Replacements in a minibinder against Hydrogenibacillus shikimate kinase

The binder covers a surface of Hydrogenibacillus shikimate kinase made of an exposed strand edge and the helices and loops around it, where aromatic side chains lie among several arginines. All structures and binding effects described here come from computation, and none has been measured at the bench.

Target sequence: MFLVGFMGAGKTTVGPLVAARLGRRWVDMDALLEARFGRPIAAFFQTEGEAAFRREEKALLFRLTDERAPLVVSTGGGVVVDPENRARMRAAGTVVFLYAPLSAVRERVGADPARPLLAGGEAAMRALFRRRFALYRAAAHCAISTARFSPEAAAARIAAYVRHREDGHAGMPDGTQS

Starting binder, 64 residues: MLRLKSFPGFSFLDFDPKDGDPSEFFDKEAEELERDGDEYYIRVKDDDGKLLEFWLYDFFLEEV

Backbone model:
Amino acid sequence: MFLVGFMGAGKTTVGPLVAARLGRRWVDMDALLEARFGRPIAAFFQTEGEAAFRREEKALLFRLTDERAPLVVSTGGGVVVDPENRARMRAAGTVVFLYAPLSAVRERVGADPARPLLAGGEAAMRALFRRRFALYRAAAHCAISTARFSPEAAAARIAAYVRHREDGHAGMPDGTQS
Amino acid sequence: MLRLKSFPGFSFLDFDPKDGDPSEFFDKEAEELERDGDEYYIRVKDDDGKLLEFWLYDFFLEEV
């Protein structure tokens, strides 16, 4: 299963808790990419560019979707930009959108002044958030608020949903209408 | 005028089914009763006259 959502939505906090409840391995794509690069993603971006990063990100996602053992995968905030990535995640497992209101995301991101993603002001941040939100929704089978639930409560609801969907619904992997 | 956007097969895990489920009201008109930042307190009505009121984030709503 895959967790998608904007930076600050809680994918790294909730992911391990879901994995523990399902008895699955947890992986963080950004951590794996940084280990592969031998440096932070921001540094890779600066020297190699976004296109190179997106190619490495897609390659990793595709390897993870080919894993026989079930995983809980916390994805990077931009993984959903590529429609092939969205389709691949939906075909390979359950996609869960972790969301929080823009105000909560801004507080978490605003505490890190080294993040220039918000250099365009509030209007540009809101436009980016709205655009990314539409992509997370398009990728996901379900959503849950991380602003309304503790990480433990969110993980419990996610684990129950994933068990029901993946253990009891042969032939409905993409959440098609009944 | 607001409408609850439709997402077939989509589930809201942050709502208790005994209190109602926003997915039962996809494509229904939503009346704004209150607003607090990015959240709307809305009223929705299905074709049978069933009513539900809840807080929902603006990105689940569209203007019509």

Each design is compared with the baseline, the best sequence so far. Replacements always refer to the binder.

The first design is F7Y+D14N+F59Q. Binder Phe7 rests on target Arg137, Asp14 hydrogen-bonds to target Tyr99 beside Ile144 and Phe149, and Phe59 lies against target Phe133. The combination is predicted to be beneficial and becomes the baseline. Tyr7 stays on Arg137, while Asn14 keeps the Tyr99 bond and adds one to the backbone of target Ser145. Gln59 still touches Phe133 and bonds to the backbone of target Arg130. Amides can donate hydrogen bonds that the old side chains cannot, which may help, though no single replacement can be credited.

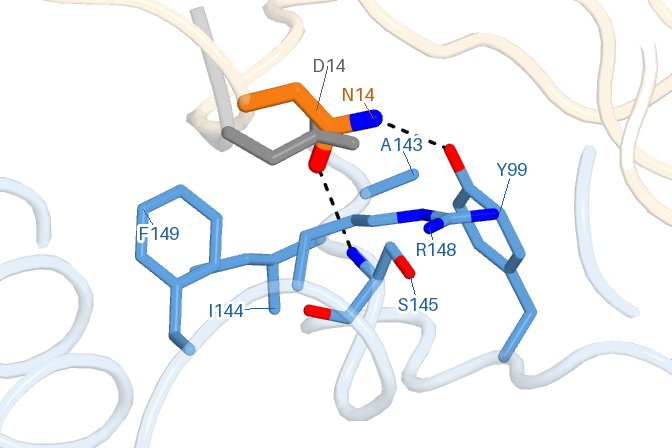
D14N near target Tyr99, Ile144, Ser145 and Phe149, with the old side chain gray, the new one orange and target residues blue. Throughout, dashed lines are the polar contacts of just the one model drawn; only those that persist from model to model count as bonds in the text.

F15A shortens a binder loop residue whose backbone hydrogen-bonds to target Arg157. It scores far above the baseline and is carried forward. Ala15 keeps that bond, and new ones form from the backbone of binder Asn14 to Arg157 and from that of binder Tyr57 to target Tyr99. The ring has no evident partner on the target, so removing it may let the loop settle better.

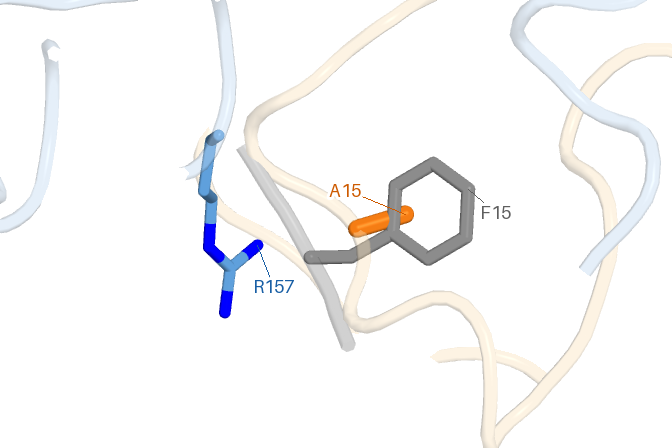
F15A beside target Arg157.

Next comes S11L+D38M+E39Y. Binder Ser11 pairs its backbone with target His141 and Ala143 and touches Tyr161, while Asp38 only grazes target Leu102. Binder Glu39 lies on target Tyr99 and Pro101, hydrogen-bonds to Ser145 and forms a salt bridge with Arg148. The predicted effect is strongly negative, and the baseline stands. No reliable binding pose emerges. Removing two acids that face an arginine-rich surface is a plausible cause, but the replacements cannot be separated.

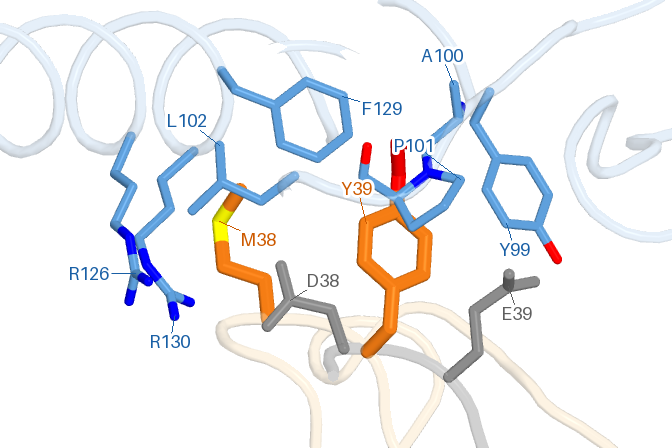
E39Y and D38M near target Tyr99, Pro101, Leu102, Arg126 and Arg130.

E39R alone reverses the charge of the binder residue that engages target Ser145 and Arg148. It is predicted to diminish binding sharply and is dropped. Arg39 still lies on target Tyr99 and Pro101 but loses both polar interactions, and binder Asp36 also loses its salt bridge to Arg148. The acid thus appears to anchor a polar cluster that a positive charge disrupts.

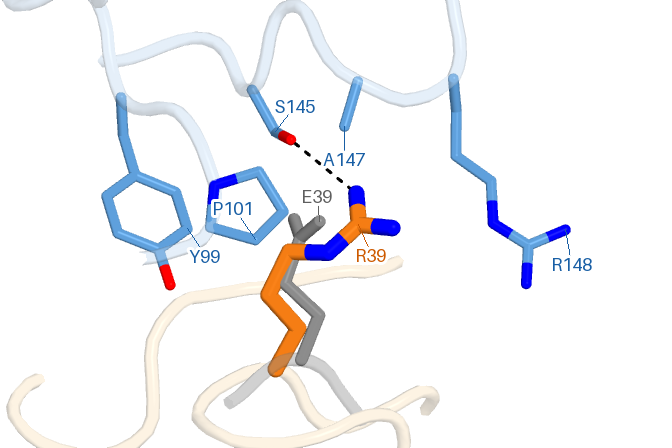
E39R among target Tyr99, Pro101, Ser145 and Arg148.

F12M alters a binder loop residue that only brushes target Ala143. This design underperforms in silico and is set aside. Met12 is equally peripheral, but binder Phe60 loses contact with target Phe97 and Ala143. The ring at position 12 may help position other parts of the binder.

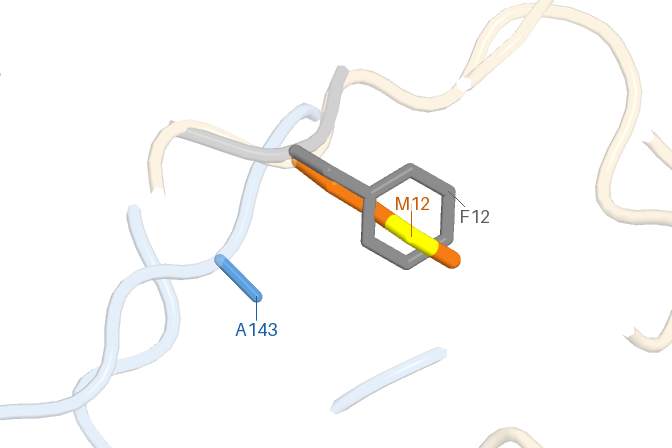
F12M near target Ala143.

D36E+E39Y+L56F changes both binder acids paired with target Arg148, along with Leu56, which scarcely reaches target Tyr99. The set is predicted to be highly deleterious and is not kept. Glu36 bonds to target Ser103 instead, Tyr39 lies along target Tyr99, Ala100 and Pro101 without the old polar interactions, and Phe56 remains marginal. Binder Glu34 takes up Arg148, but binder Tyr57 leaves Tyr99. This suggests a shifted pose whose new contacts do not make up for the old.

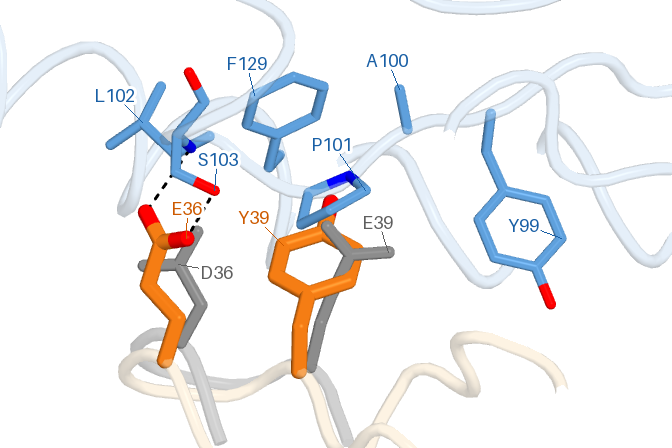
E39Y and D36E near target Tyr99, Pro101 and Ser103, with the old binder overlaid on the new pose.

G20H adds a side chain at a binder loop position with no stable contact to the target. It scores far below the baseline, which is retained. His20 makes no stable contact either, though the backbone of binder Tyr57 loses its bond to target Tyr99. The contacts do not explain so large a drop; the loop may need a backbone shape that suits glycine.

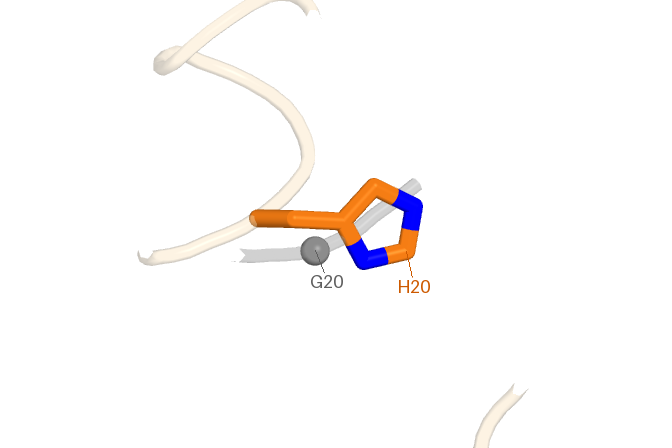
G20H, with no target residue near enough to draw.

In Y7L+G20I+Y57H, binder Tyr7 starts on target Arg137 and Gly20 lies away from the interface. Binder Tyr57 sits among target Tyr99, Phe129 and Phe133, its backbone bonded to Tyr99. The predicted effect is negative, so the baseline is unchanged. Leu7 stays on Arg137 and Ile20 makes no lasting contact, while His57 loses Phe129 and the backbone bond. The smaller ring may fill this aromatic patch less well, although losing the glycine could also contribute.

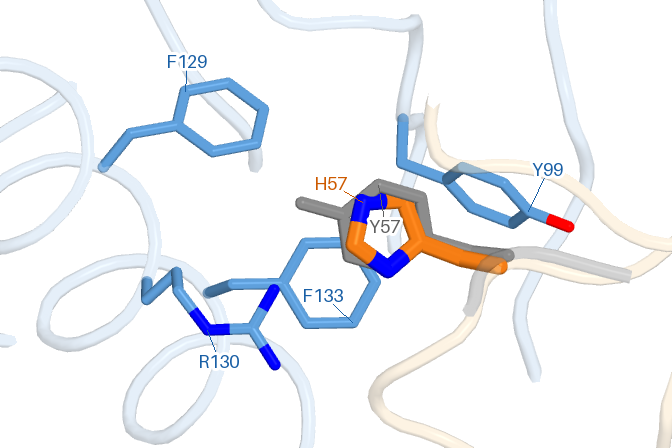
Y57H among target Tyr99, Phe129, Arg130 and Phe133.

N14D+A15Y+Q59F restores two starting residues and puts a ring at position 15. Binder Asn14 bonds to the backbone of target Ser145 and touches Phe149, the backbones of Asn14 and Ala15 bond to target Arg157, and Gln59 touches target Phe133. The design underperforms badly in silico and is discarded. Asp14 bonds to target Tyr99 and Ser145 but loses Phe149 and Arg157, Tyr15 makes only the existing backbone bond, and Phe59 lies on target Arg130 and Phe133. Binder Asp36 loses Arg148, and binder Glu39 loses Ser145. Bulk at position 15 is a suspect, given F15A, but is not isolated here.

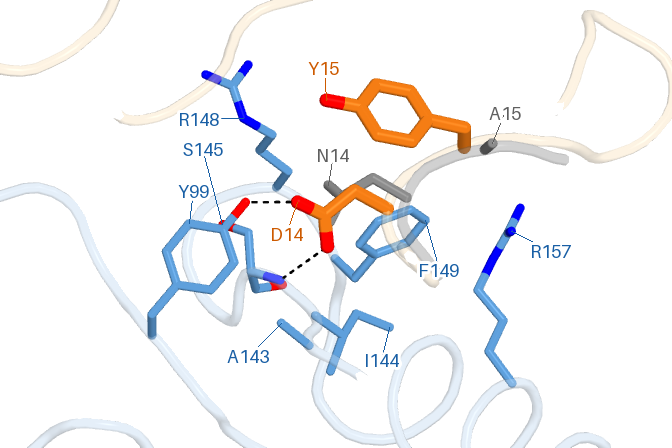
N14D and A15Y near target Tyr99, Ser145, Phe149 and Arg157.

G9E places an acid in a binder loop that just grazes target His141. It is predicted to be deleterious and is left out. Glu9 gains no real interaction, so the contacts offer no explanation. Glycine may again suit the local backbone better.

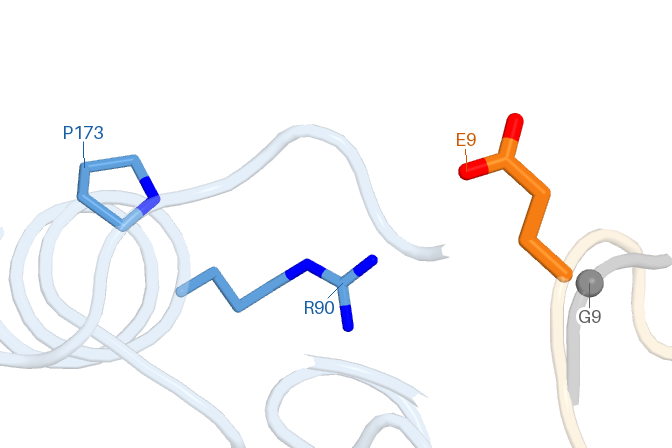
G9E with target Arg90 and Pro173.

F10W enlarges the binder ring that lies along target Ala140, His141, Cys142 and Ala143. The predicted effect is large and negative, and Phe10 stays. Trp10 keeps those contacts, reaches target Arg137 and hydrogen-bonds to the Ala140 backbone, but binder Phe60 loses Ala143. The larger ring may crowd its neighbor, so added contacts need not mean a better fit.

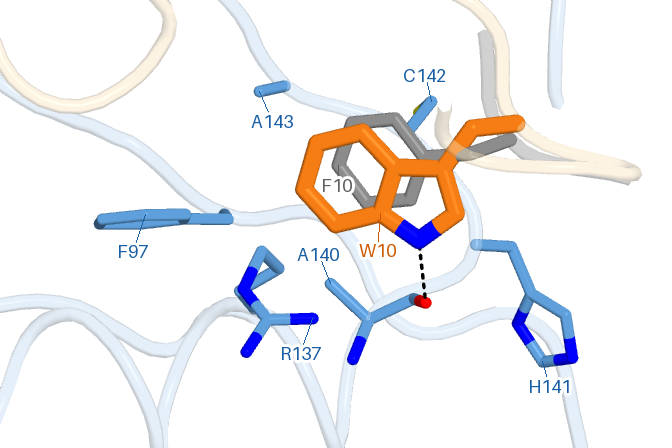
F10W against target Arg137, Ala140, His141, Cys142 and Ala143.

P17D+K18S+Y57H combines changes at two binder loop residues lacking stable target contacts with a change to the tyrosine on target Tyr99, Phe129 and Phe133. It scores far below the baseline and is abandoned. Asp17 and Ser18 stay off the target, and His57 again loses Phe129 and the backbone bond to Tyr99. The repeated loss points toward position 57, though removing the proline may also loosen the loop.

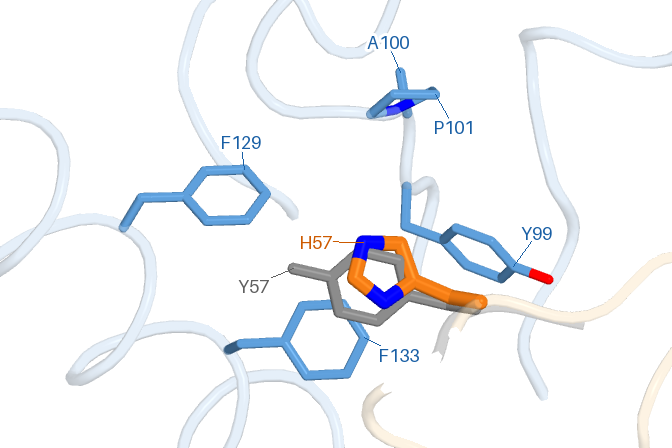
Y57H near target Tyr99, Phe129 and Phe133.

F12Y+A15L+F60K alters binder Phe12, at the fringe of target Ala143, and Ala15, whose backbone bonds to target Arg157. It also replaces Phe60, which nestles among target Phe97, Tyr99, Phe133, Arg137 and Ala143. The set is predicted to diminish binding greatly and is not adopted. No dependable pose is found. Lysine would put a positive charge in a largely hydrophobic site beside an arginine, a likely penalty, but the other replacements may share the blame.

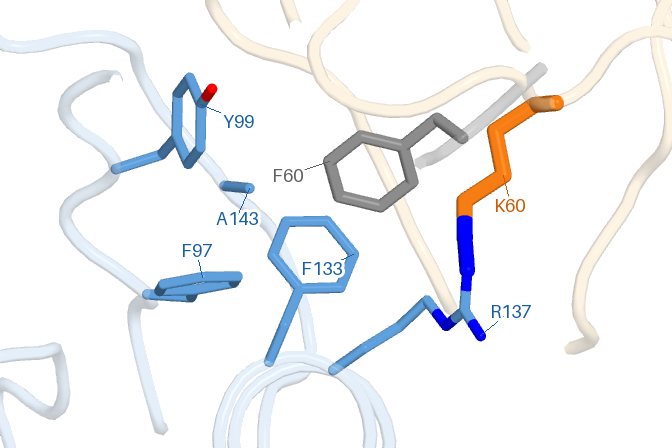
F60K among target Phe97, Tyr99, Phe133, Arg137 and Ala143.

N14P replaces the binder residue that touches target Phe149 and hydrogen-bonds with Ser145 and Arg157. It is predicted to be severely deleterious, so Asn14 remains. The complex has no trustworthy pose. Proline lacks both the side-chain amide and a backbone NH, and its rigid ring probably distorts the segment running along the target strand.

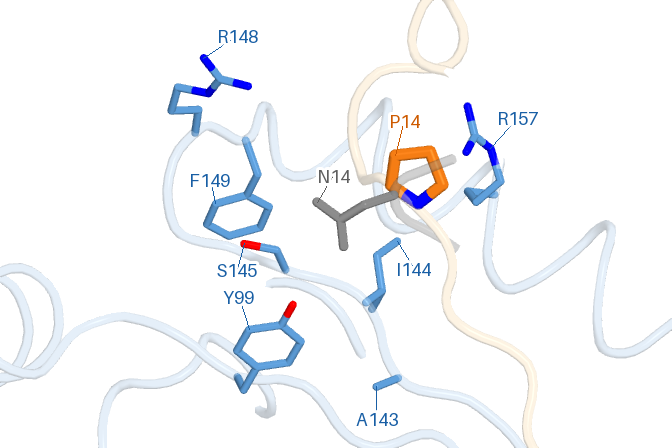
N14P near target Ile144, Ser145, Phe149 and Arg157.

In S11H+F25Y+E32V, binder Ser11 starts with its backbone paired to target His141 and Ala143 and touches Tyr161, while Phe25 and Glu32 have no stable target contacts. The combination is predicted to boost binding greatly and becomes the baseline. His11 preserves the pairing and adds a hydrogen bond to Tyr161, and binder Leu13 gains contact with Ala143. Tyr25 and Val32 remain off the interface. The histidine offers the most direct explanation, but the others could help through the fold, since valine suits a strand position such as 32.

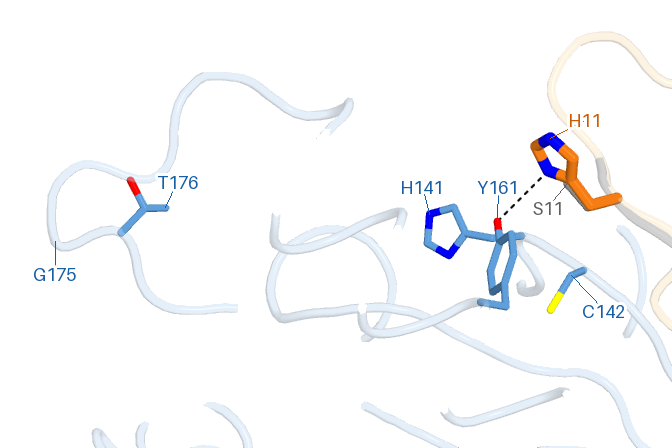
S11H near target His141, Cys142 and Tyr161.

The best design overall carries F7Y+S11H+D14N+F15A+F25Y+E32V+F59Q. It scores far above the starting binder, and its interface is predicted with confidence.

Final binder sequence: MLRLKSYPGFHFLNADPKDGDPSEYFDKEAEVLERDGDEYYIRVKDDDGKLLEFWLYDQFLEEV

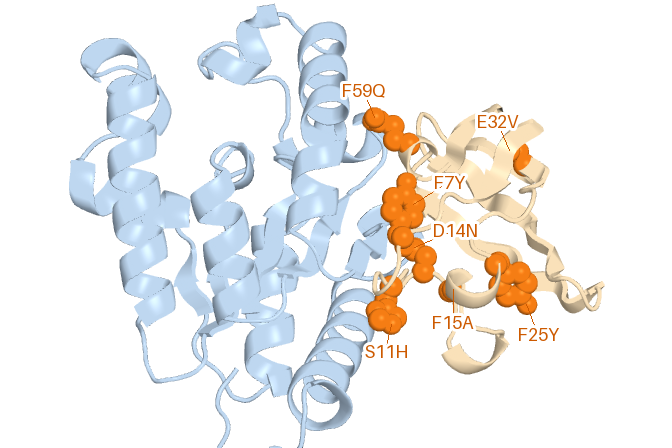
The final complex, with the target pale blue, the binder pale orange and side chains that differ from the start as orange spheres.

Against this target, the predictions favor a binder loop that pairs its backbone with target His141 and Ala143 through positions 11 and 13. Along it, they favor phenylalanine over tryptophan at 10, a leucine at 13 against target Ile144, Ile158 and Tyr161, and a small residue at 15. His11, Asn14 and Gln59 supply hydrogen bonds, though each enters only in combination. Binder Tyr57 and Phe60 cover the aromatic patch formed by target Phe97, Tyr99 and Phe133. Acids meet the target's arginines: binder Asp36 and especially Glu39 at Arg148, with Asp16 at Arg157, Asp38 at Arg126 and Arg130, and Asp58 at Arg130.

The predictions disfavor arginine at 39, proline at 14 and, less certainly, histidine at 57 and lysine at 60. They also favor keeping binder Gly9, Phe12 and Gly20, which matter despite having little or no contact with the target.